The target was Autophagy-related protein 8.

Target sequence: MRSQFKDDFSFEKRKTESQRIREKYPDRIPVICEKVDKSDIAAIDKKKYLVPSDLTVGQFVYVIRKRIKLSPEKAIFIFIDEILPPTAALMSTIYEEHKSEDGFLYITYSGENTFGTVFPF

Starting antibody Fv: VH: EVQLVQSGAEVKKPGASVKVSCKASGYTFTSYYMHWVRQAPGQGLEWIGYINPRSGSTTYRRKFQGRVTMTADTSTSTVYMELSSLRSEDTAVYYCARSIGYGAPLILAYWGQGTLVTVSS VL: DVQVTQSPSSLSASVGDRVTITCRSSQSDEWQTKLNFVSWYLHKPGKAPQLLIYETSNRASGVPDRFSGSGSGTDFTLTISSLQPEDFATYYCQQMEILSTTFGQGTKVEIK

Folding the sequences together gives this model.
């Protein structure tokens, strides 16, 4: 999956940054959140998030909805490696299972359902 | 009905510690974040931090880091805030406050009655 | 760090007046994420603070419709359309960030 953040920064710079942040804030999860290229949903203006370890996926979706000013009736879908995480899952659990080798958790969002039967947020 | 009942007023000397309790009722204690906010005389509201009672995970404002400890006792549905190395500027009314909902952890819908802590020599 | 400034810091008004309070936030550096909404609280001496408005414009339960909120981005407004005797209090806006929250310094509304 293509990431603008990975295109803009070398692996060594990304690794160094994630290590620095994790050392300074050990109870926090460094997240990169980006729009899926094809989606018509509004692009987020800030992609770097430092989230509490006990934040749920659903609570993070709420942050993204408010950041992009998505109206309540519009759906949003988030993906990690093209998989929809459970809304009740902790970001810390997701991080340990899905973090990149550079130490960031990469999340993409879309306004469109890629599976037809997936429950929107 | 949601109720947050705090412990009584405290008078402390500089350098001491104080521990304020907040007993919750009328809802599922572990489903909502609990915050602490204070107001010193003649000053505005100042957010101190929160605890997730389910996991015990905490977040504190930087100025309180190292002096504040929040704990939760799920068997009694009670949150505690301990502030150490007290100074005269810590004289304030301390409030506990519950979030409005699990998905909006920073919106404070329910407040305790407040606990006056006076620090004087 | 995000700074939250209310305007005015205090005002004197009469019953029946329209009152407008503004809340403006600054943007902090790279890892602080400001949410694009605020909450408003009412606080009277000797009482607990009371949530008035959440998510910029939603009235909390039991809040009269003379209270309204609006705004976006960095600038938000609380309006009291016709001030009542019980509305003399200090009002706080609250900016939420993903890591923390910050109250404005407060706006004291006094009877003239």
């Amino acid at each position: 999956m293509r990431s603008q953040f990975k295109d803009d920064f070398s692996f060594e710079k990304r690794k160094t940054e994630s290590q620095r942040i994790r050392e300074k804030y050990p109870d926090r999860i460094p997240v990169i959140c980006e729009k899926v290229d094809k989606s018509d949903i509004a692009a987020i203006d800030k992609k770097k998030y430092l989230v509490p370890s006990d934040l749920t996926v659903g609570q993070f979706v709420y942050v993204i909805r408010k950041r992009i000013k998505l109206s309540p009736e519009k759906a949003i879908f988030i993906f990690i490696d093209e998989i929809l995480p459970p809304t009740a899952a902790l970001m810390s659990t997701i991080y340990e299972e899905h973090k990149s080798e550079d130490g960031f958790l990469y999340i993409t969002y879309s306004g469109e359902n890629t599976f037809g039967t997936v429950f929107p947020f | 009905e949601v109720q947050l009942v705090q412990s009584g007023a405290e008078v402390k000397k500089p350098g001491a510690s104080v521990k304020v309790s907040c007993k919750a009722s009328g809802y599922t204690f572990t489903s909502y974040y609990m915050h602490w906010v204070r107001q010193a005389p003649g000053q505005g509201l100042e957010w101190i931090g929160y605890i997730n009672p389910r996991s015990g995970s905490t977040t504190y404002r930087r100025k309180f880091q190292g002096r504040v400890t929040m704990t939760a006792d799920t068997s009694t549905s009670t949150v505690y805030m301990e502030l150490s190395s007290l100074r005269s500027e810590d004289t304030a009314v301390y409030y506990c406050a519950r979030s409005i909902g699990y998905g909006a952890p920073l919106i404070l819908a329910y407040w305790g009655q407040g606990t006056l802590v006076t620090v004087s020599s | 760090d995000v700074q939250v400034t209310q305007s005015p810091s205090s005002l004197s008004a009469s019953v029946g007046d329209r009152v407008t309070i503004t809340c403006r936030s600054s943007q902090s550096d790279e890892w602080q994420t400001k949410l694009n909404f605020v909450s408003w609280y009412l606080h009277k001496p000797g009482k607990a603070p009371q949530l008035l408005i959440y998510e910029t414009s939603n009235r909390a339960s039991g809040v009269p419709d003379r209270f309204s909120g609006s705004g976006s981005g960095t600038d938000f407004t609380l309006t009291i359309s016709s001030l009542q005797p019980e509305d003399f209090a200090t009002y706080y806006c609250q900016q939420m960030e993903i890591l923390s929250t910050t109250f404005g310094q407060g706006t004291k509304v006094e009877i003239k």

All structures and outcomes described here were predicted by computation, and none was confirmed by experiment.

The first trial combined heavy-chain Y33R in CDR-H1 with light-chain L35N in CDR-L1 (numbering runs sequentially along each chain). The starting design could not be placed reliably on the target, so neither original residue had assignable contacts. Computed binding went down, and both mutations were dropped. The variant's placement was also uncertain, leaving no structural explanation.

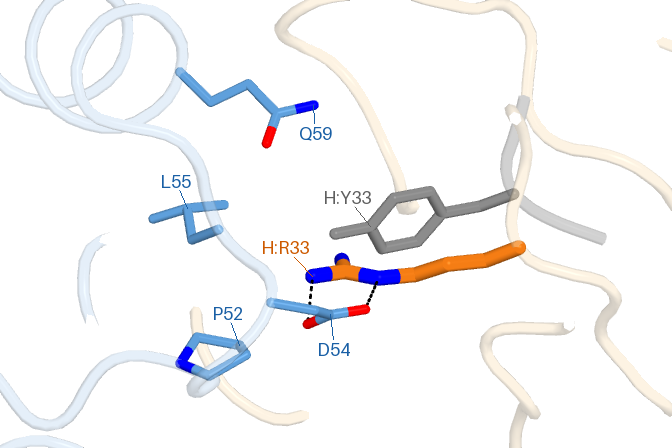
Heavy-chain Y33R, with the old side chain in gray, the new one in orange and target P52, D54, L55 and Q59 in blue. Here and below, any dashes link polar atoms that lie close in one sampled model; some don't hold up in repeat predictions, and the text doesn't count them.

Light-chain S28E changed a CDR-L1 serine whose contacts were likewise unknown. Computed binding went up, making this the best design so far. The glutamate lay against target K46 and formed a salt bridge with R67, so its charge probably helped settle the loop on this basic patch.

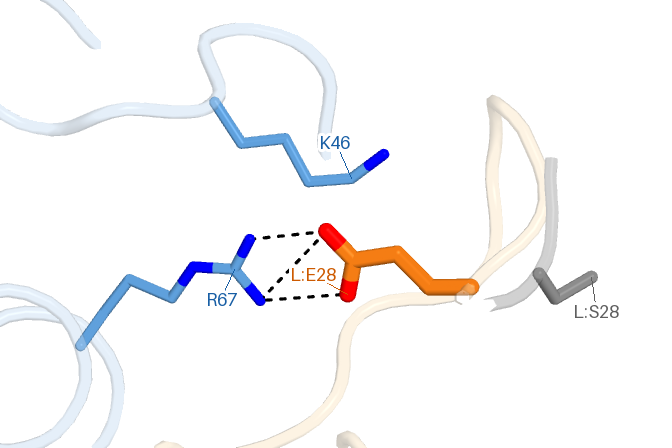
Light-chain S28E beside target K46 and R67.

Next came heavy-chain N52K with light-chain W31Q. The CDR-H2 asparagine had hydrogen-bonded to target D54, while the tryptophan had hydrogen-bonded to target E17 and nestled among I21, P30, K48, Y49, L50 and F104. Computed binding held about level, and the pair was not kept. The lysine made a salt bridge with target D54, and the glutamine moved to target Y25 and R28. New polar contacts, including further heavy-chain hydrogen bonds to target D54, may have offset the lost aromatic packing.

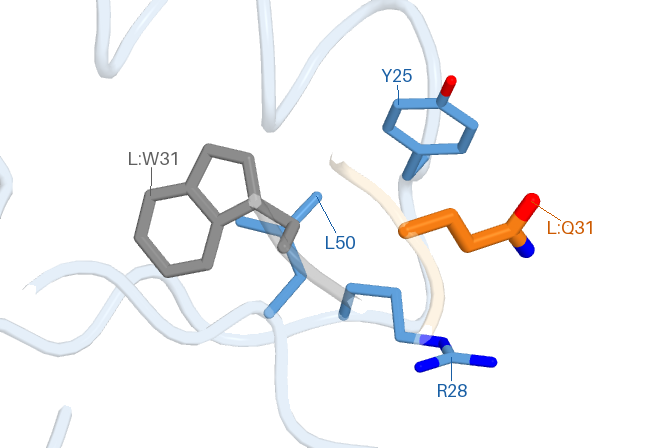
Light-chain W31Q near target Y25, R28 and L50, with the old binder laid onto the new pose.

Light-chain T33P replaced a CDR-L1 threonine resting against target K46 and Y49. There was little change in computed binding, so threonine stayed. Proline additionally reached target R67, and light-chain W31 gained a backbone hydrogen bond with target L50. Losses of neighboring contacts with target E17 and K46 perhaps cancelled those gains.

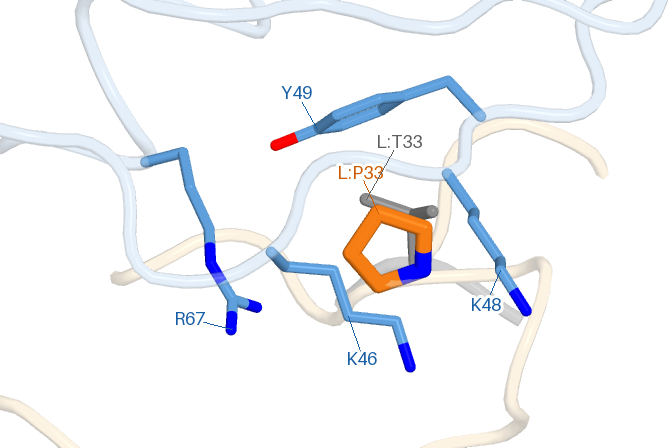
Light-chain T33P among target K46, K48, Y49 and R67.

Light-chain T33P/L99S paired that mutation with one in CDR-L3, where the leucine had touched target P52. Computed binding went up sharply, and both were carried forward. Serine still touched target P52, proline made the same contacts as before, and light-chain W31 and Q32 both hydrogen-bonded to the backbone of target L50. Since proline alone had done little, serine appeared to make the difference, at least alongside it, possibly by giving CDR-L1 room to settle.

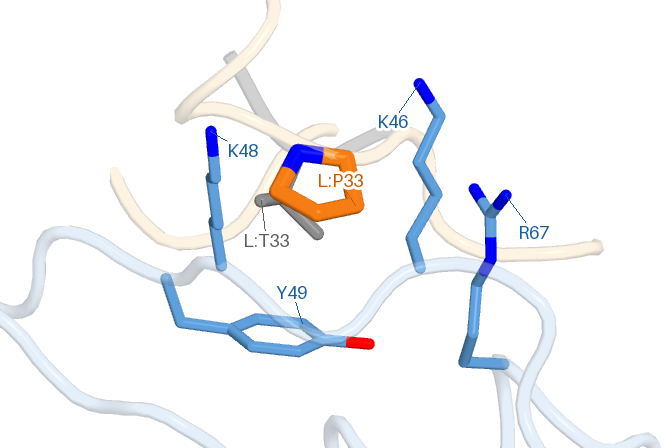
Light-chain T33P in the double mutant, with target K46, K48, Y49 and R67.

Heavy-chain Y102H altered a CDR-H3 tyrosine whose backbone had hydrogen-bonded to target Q59. This sent computed binding down, and tyrosine was retained. Histidine found no lasting contact, and heavy-chain T59 lost its hydrogen bond to target R28. The larger ring may have helped hold the loop against the target.

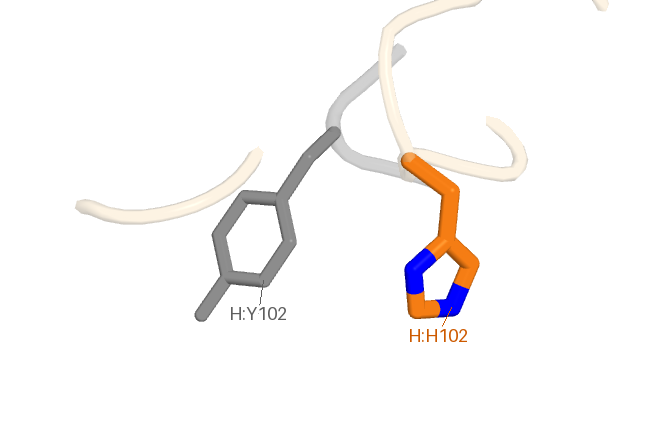
Heavy-chain Y102H, with no target residue close enough to be drawn.

Light-chain E28S removed the glutamate that by now formed salt bridges with both target K46 and R67. Computed binding fell, so glutamate remained. Serine had no persistent partner on the target, supporting the idea that this patch favored a side chain with reach and negative charge.

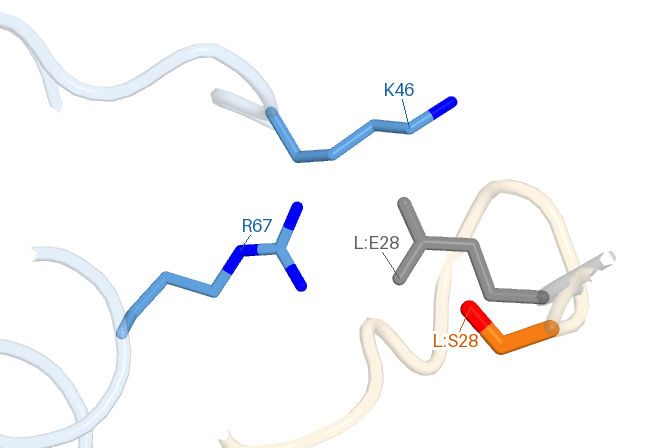
Light-chain E28S beside target K46 and R67.

Light-chain L35F enlarged a leucine that had leaned on target V63. Computed binding went down steeply, and the mutation was discarded. Phenylalanine touched target Y62, V63 and K66, but light-chain F37 and E55 lost their packing against that tyrosine. The ring probably crowded its neighbors, despite reaching more of the target helix itself.

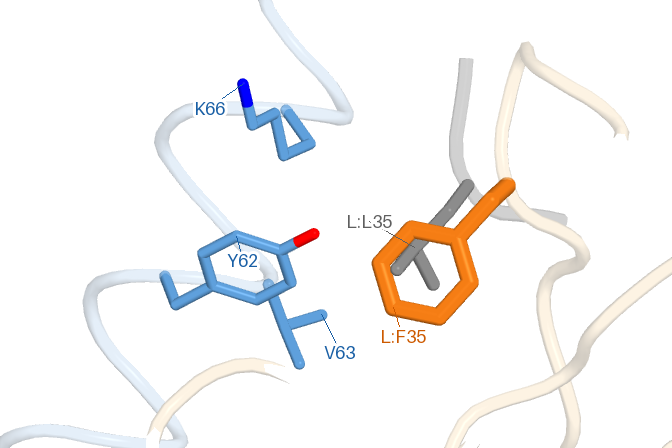
Light-chain L35F against target Y62, V63 and K66.

The next trial was light-chain N36W/E55D. The asparagine had shared a backbone hydrogen bond with target K66 and touched R67 and K69; the CDR-L2 glutamate had packed against target Y62 and K66, with a hydrogen bond to the former and a salt bridge to the latter. A large drop in computed binding followed, and neither was kept. Tryptophan lost the backbone bond, while the shorter aspartate kept its polar contacts but no longer packed against target Y62. Either loss could have contributed.

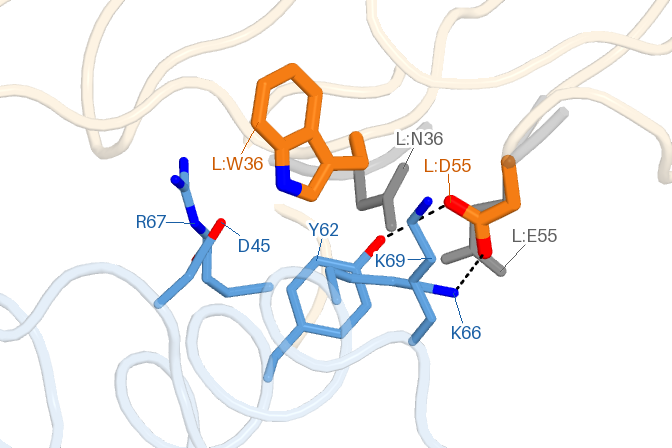
Light-chain N36W/E55D with target D45, Y62, K66, R67 and K69.

Light-chain W31Y exchanged the tryptophan lodged among target I21, P30, K48, Y49, L50 and F104. Computed binding went down, leaving tryptophan in place. Tyrosine preserved the hydrogen bonds to target E17 and L50 but lost touch with P30 and F104, suggesting that it filled this hydrophobic pocket less completely.

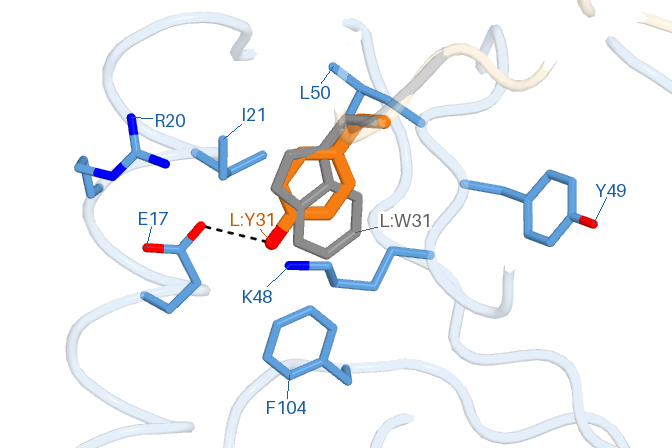
Light-chain W31Y among target E17, I21, K48, Y49, L50 and F104.

Light-chain F37V shrank a CDR-L1 residue that had lain against target Y62 and K66. Computed binding rose, and this became the best design so far. Valine kept only the contact with target K66. The contacts did not explain the gain, although relief of crowding beside the helix was plausible.

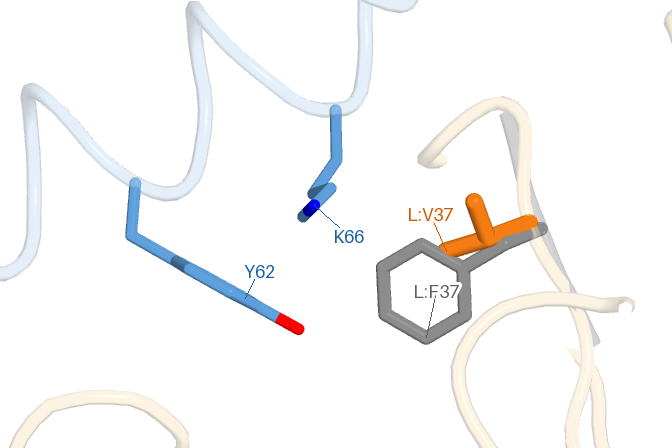
Light-chain F37V beside target Y62 and K66.

Light-chain K34A trimmed a lysine whose backbone had hydrogen-bonded to target R67. Computed binding declined, and lysine stayed. Alanine kept that bond, while light-chain I98 shifted from target Y49 toward L55 and F60. With the local contact intact, the cost may have been indirect, through loop shape or charge.

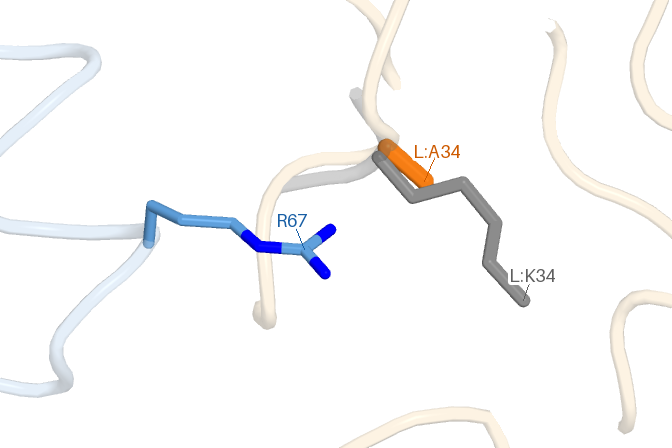
Light-chain K34A next to target R67.

Heavy-chain G103Y was tried with light-chain E30D. The CDR-H3 glycine had only grazed target Q59 and Y62; the glutamate had formed a salt bridge with target K48 while lying near the like-charged E17. Computed binding was essentially unchanged, and the pair was set aside. Tyrosine packed against target G58 and Q59, and aspartate kept the salt bridge without the close like charge. However, aspartate lost packing against target K48, and heavy-chain Y33 lost its hydrogen bond to target Q59, so the effects may have balanced.

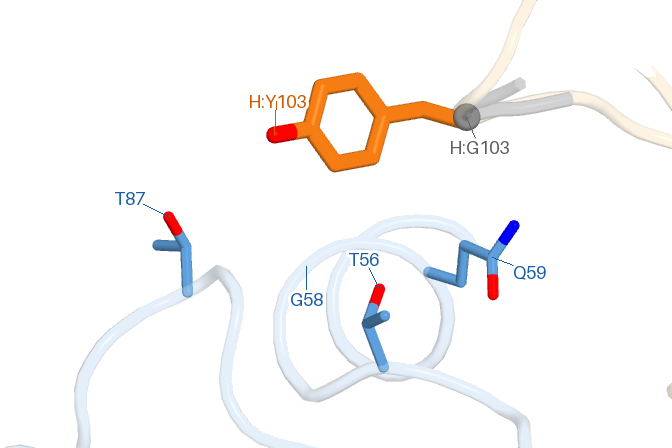
Heavy-chain G103Y near target T56, G58, Q59 and T87.

Heavy-chain S57R lengthened a CDR-H2 residue that had just brushed target D54. Computed binding hardly moved, and serine was retained. Arginine formed a salt bridge with target D27 and touched P52 and D54, but it also approached the positive target R28, which lost its hydrogen bond with heavy-chain T59. The mixed charges there probably left no net benefit.

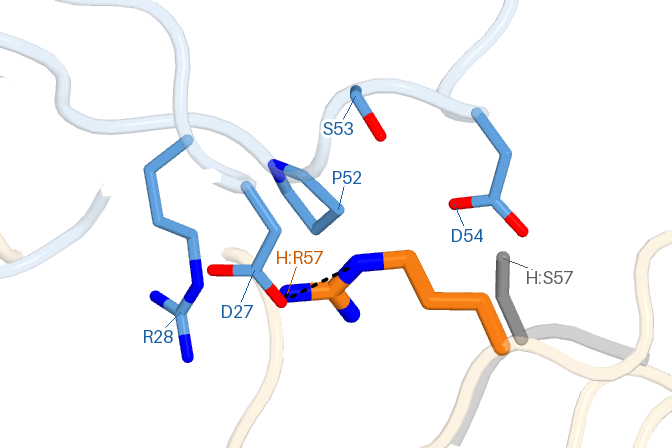
Heavy-chain S57R with target D27, R28, P52 and D54.

Light-chain N36D/V37W changed the asparagine bonded to the backbone of target K66 and the valine touching that same lysine. Computed binding went far down from the best design so far, and both were dropped. Aspartate formed a salt bridge with target K69 but lost the backbone bond, tryptophan lay against target Y62 and K66, and heavy-chain S55 and T59 lost their hydrogen bonds to the target. Renewed bulk or the missing backbone bond could have been responsible; the trial did not separate them.

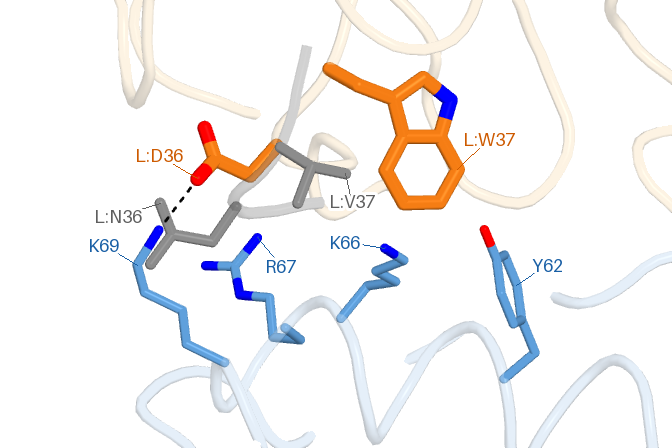
Light-chain N36D/V37W with target Y62, K66, R67 and K69.

The best design overall carried light-chain S28E/T33P/F37V/L99S and an unchanged heavy chain. Its computed binding was far above that of the start, and its interface was predicted with confidence.

Final design: VH: EVQLVQSGAEVKKPGASVKVSCKASGYTFTSYYMHWVRQAPGQGLEWIGYINPRSGSTTYRRKFQGRVTMTADTSTSTVYMELSSLRSEDTAVYYCARSIGYGAPLILAYWGQGTLVTVSS VL: DVQVTQSPSSLSASVGDRVTITCRSSQEDEWQPKLNVVSWYLHKPGKAPQLLIYETSNRASGVPDRFSGSGSGTDFTLTISSLQPEDFATYYCQQMEISSTTFGQGTKVEIK

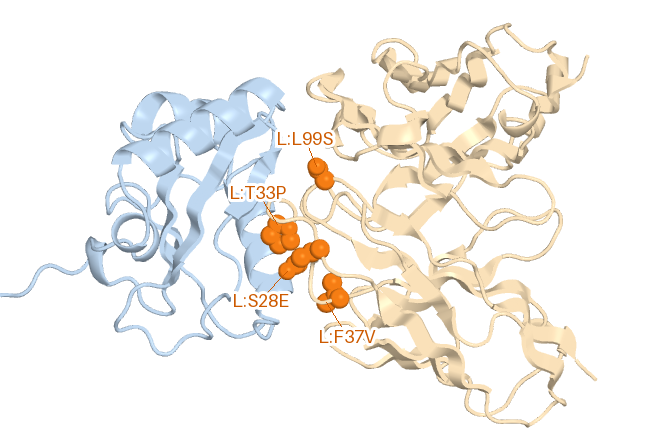
The final complex, with the target in pale blue, the binder in pale orange and the side chains that differ from the start as orange spheres.

The predictions favored an interface carried mainly by CDR-L1. In the light chain, that meant glutamate at 28 for target K46 and R67, tryptophan over tyrosine at 31 for the hydrophobic pocket, and hydrogen bonds to the target backbone at L50 and K66. They also favored light-chain P33 together with the small S99, retention of light-chain K34, and modest aliphatic side chains at light-chain 35 and 37 beside the target helix. The heavy chain added polar contacts with target R28, D54 and Q59, with tyrosine preferred to histidine at its position 102. The changes to avoid were aromatic bulk at light-chain 35 and 37 and, less certainly, replacement of light-chain N36, which was only tested in pairs. Extra contacts gave no dependable rise in predicted binding when they displaced existing ones.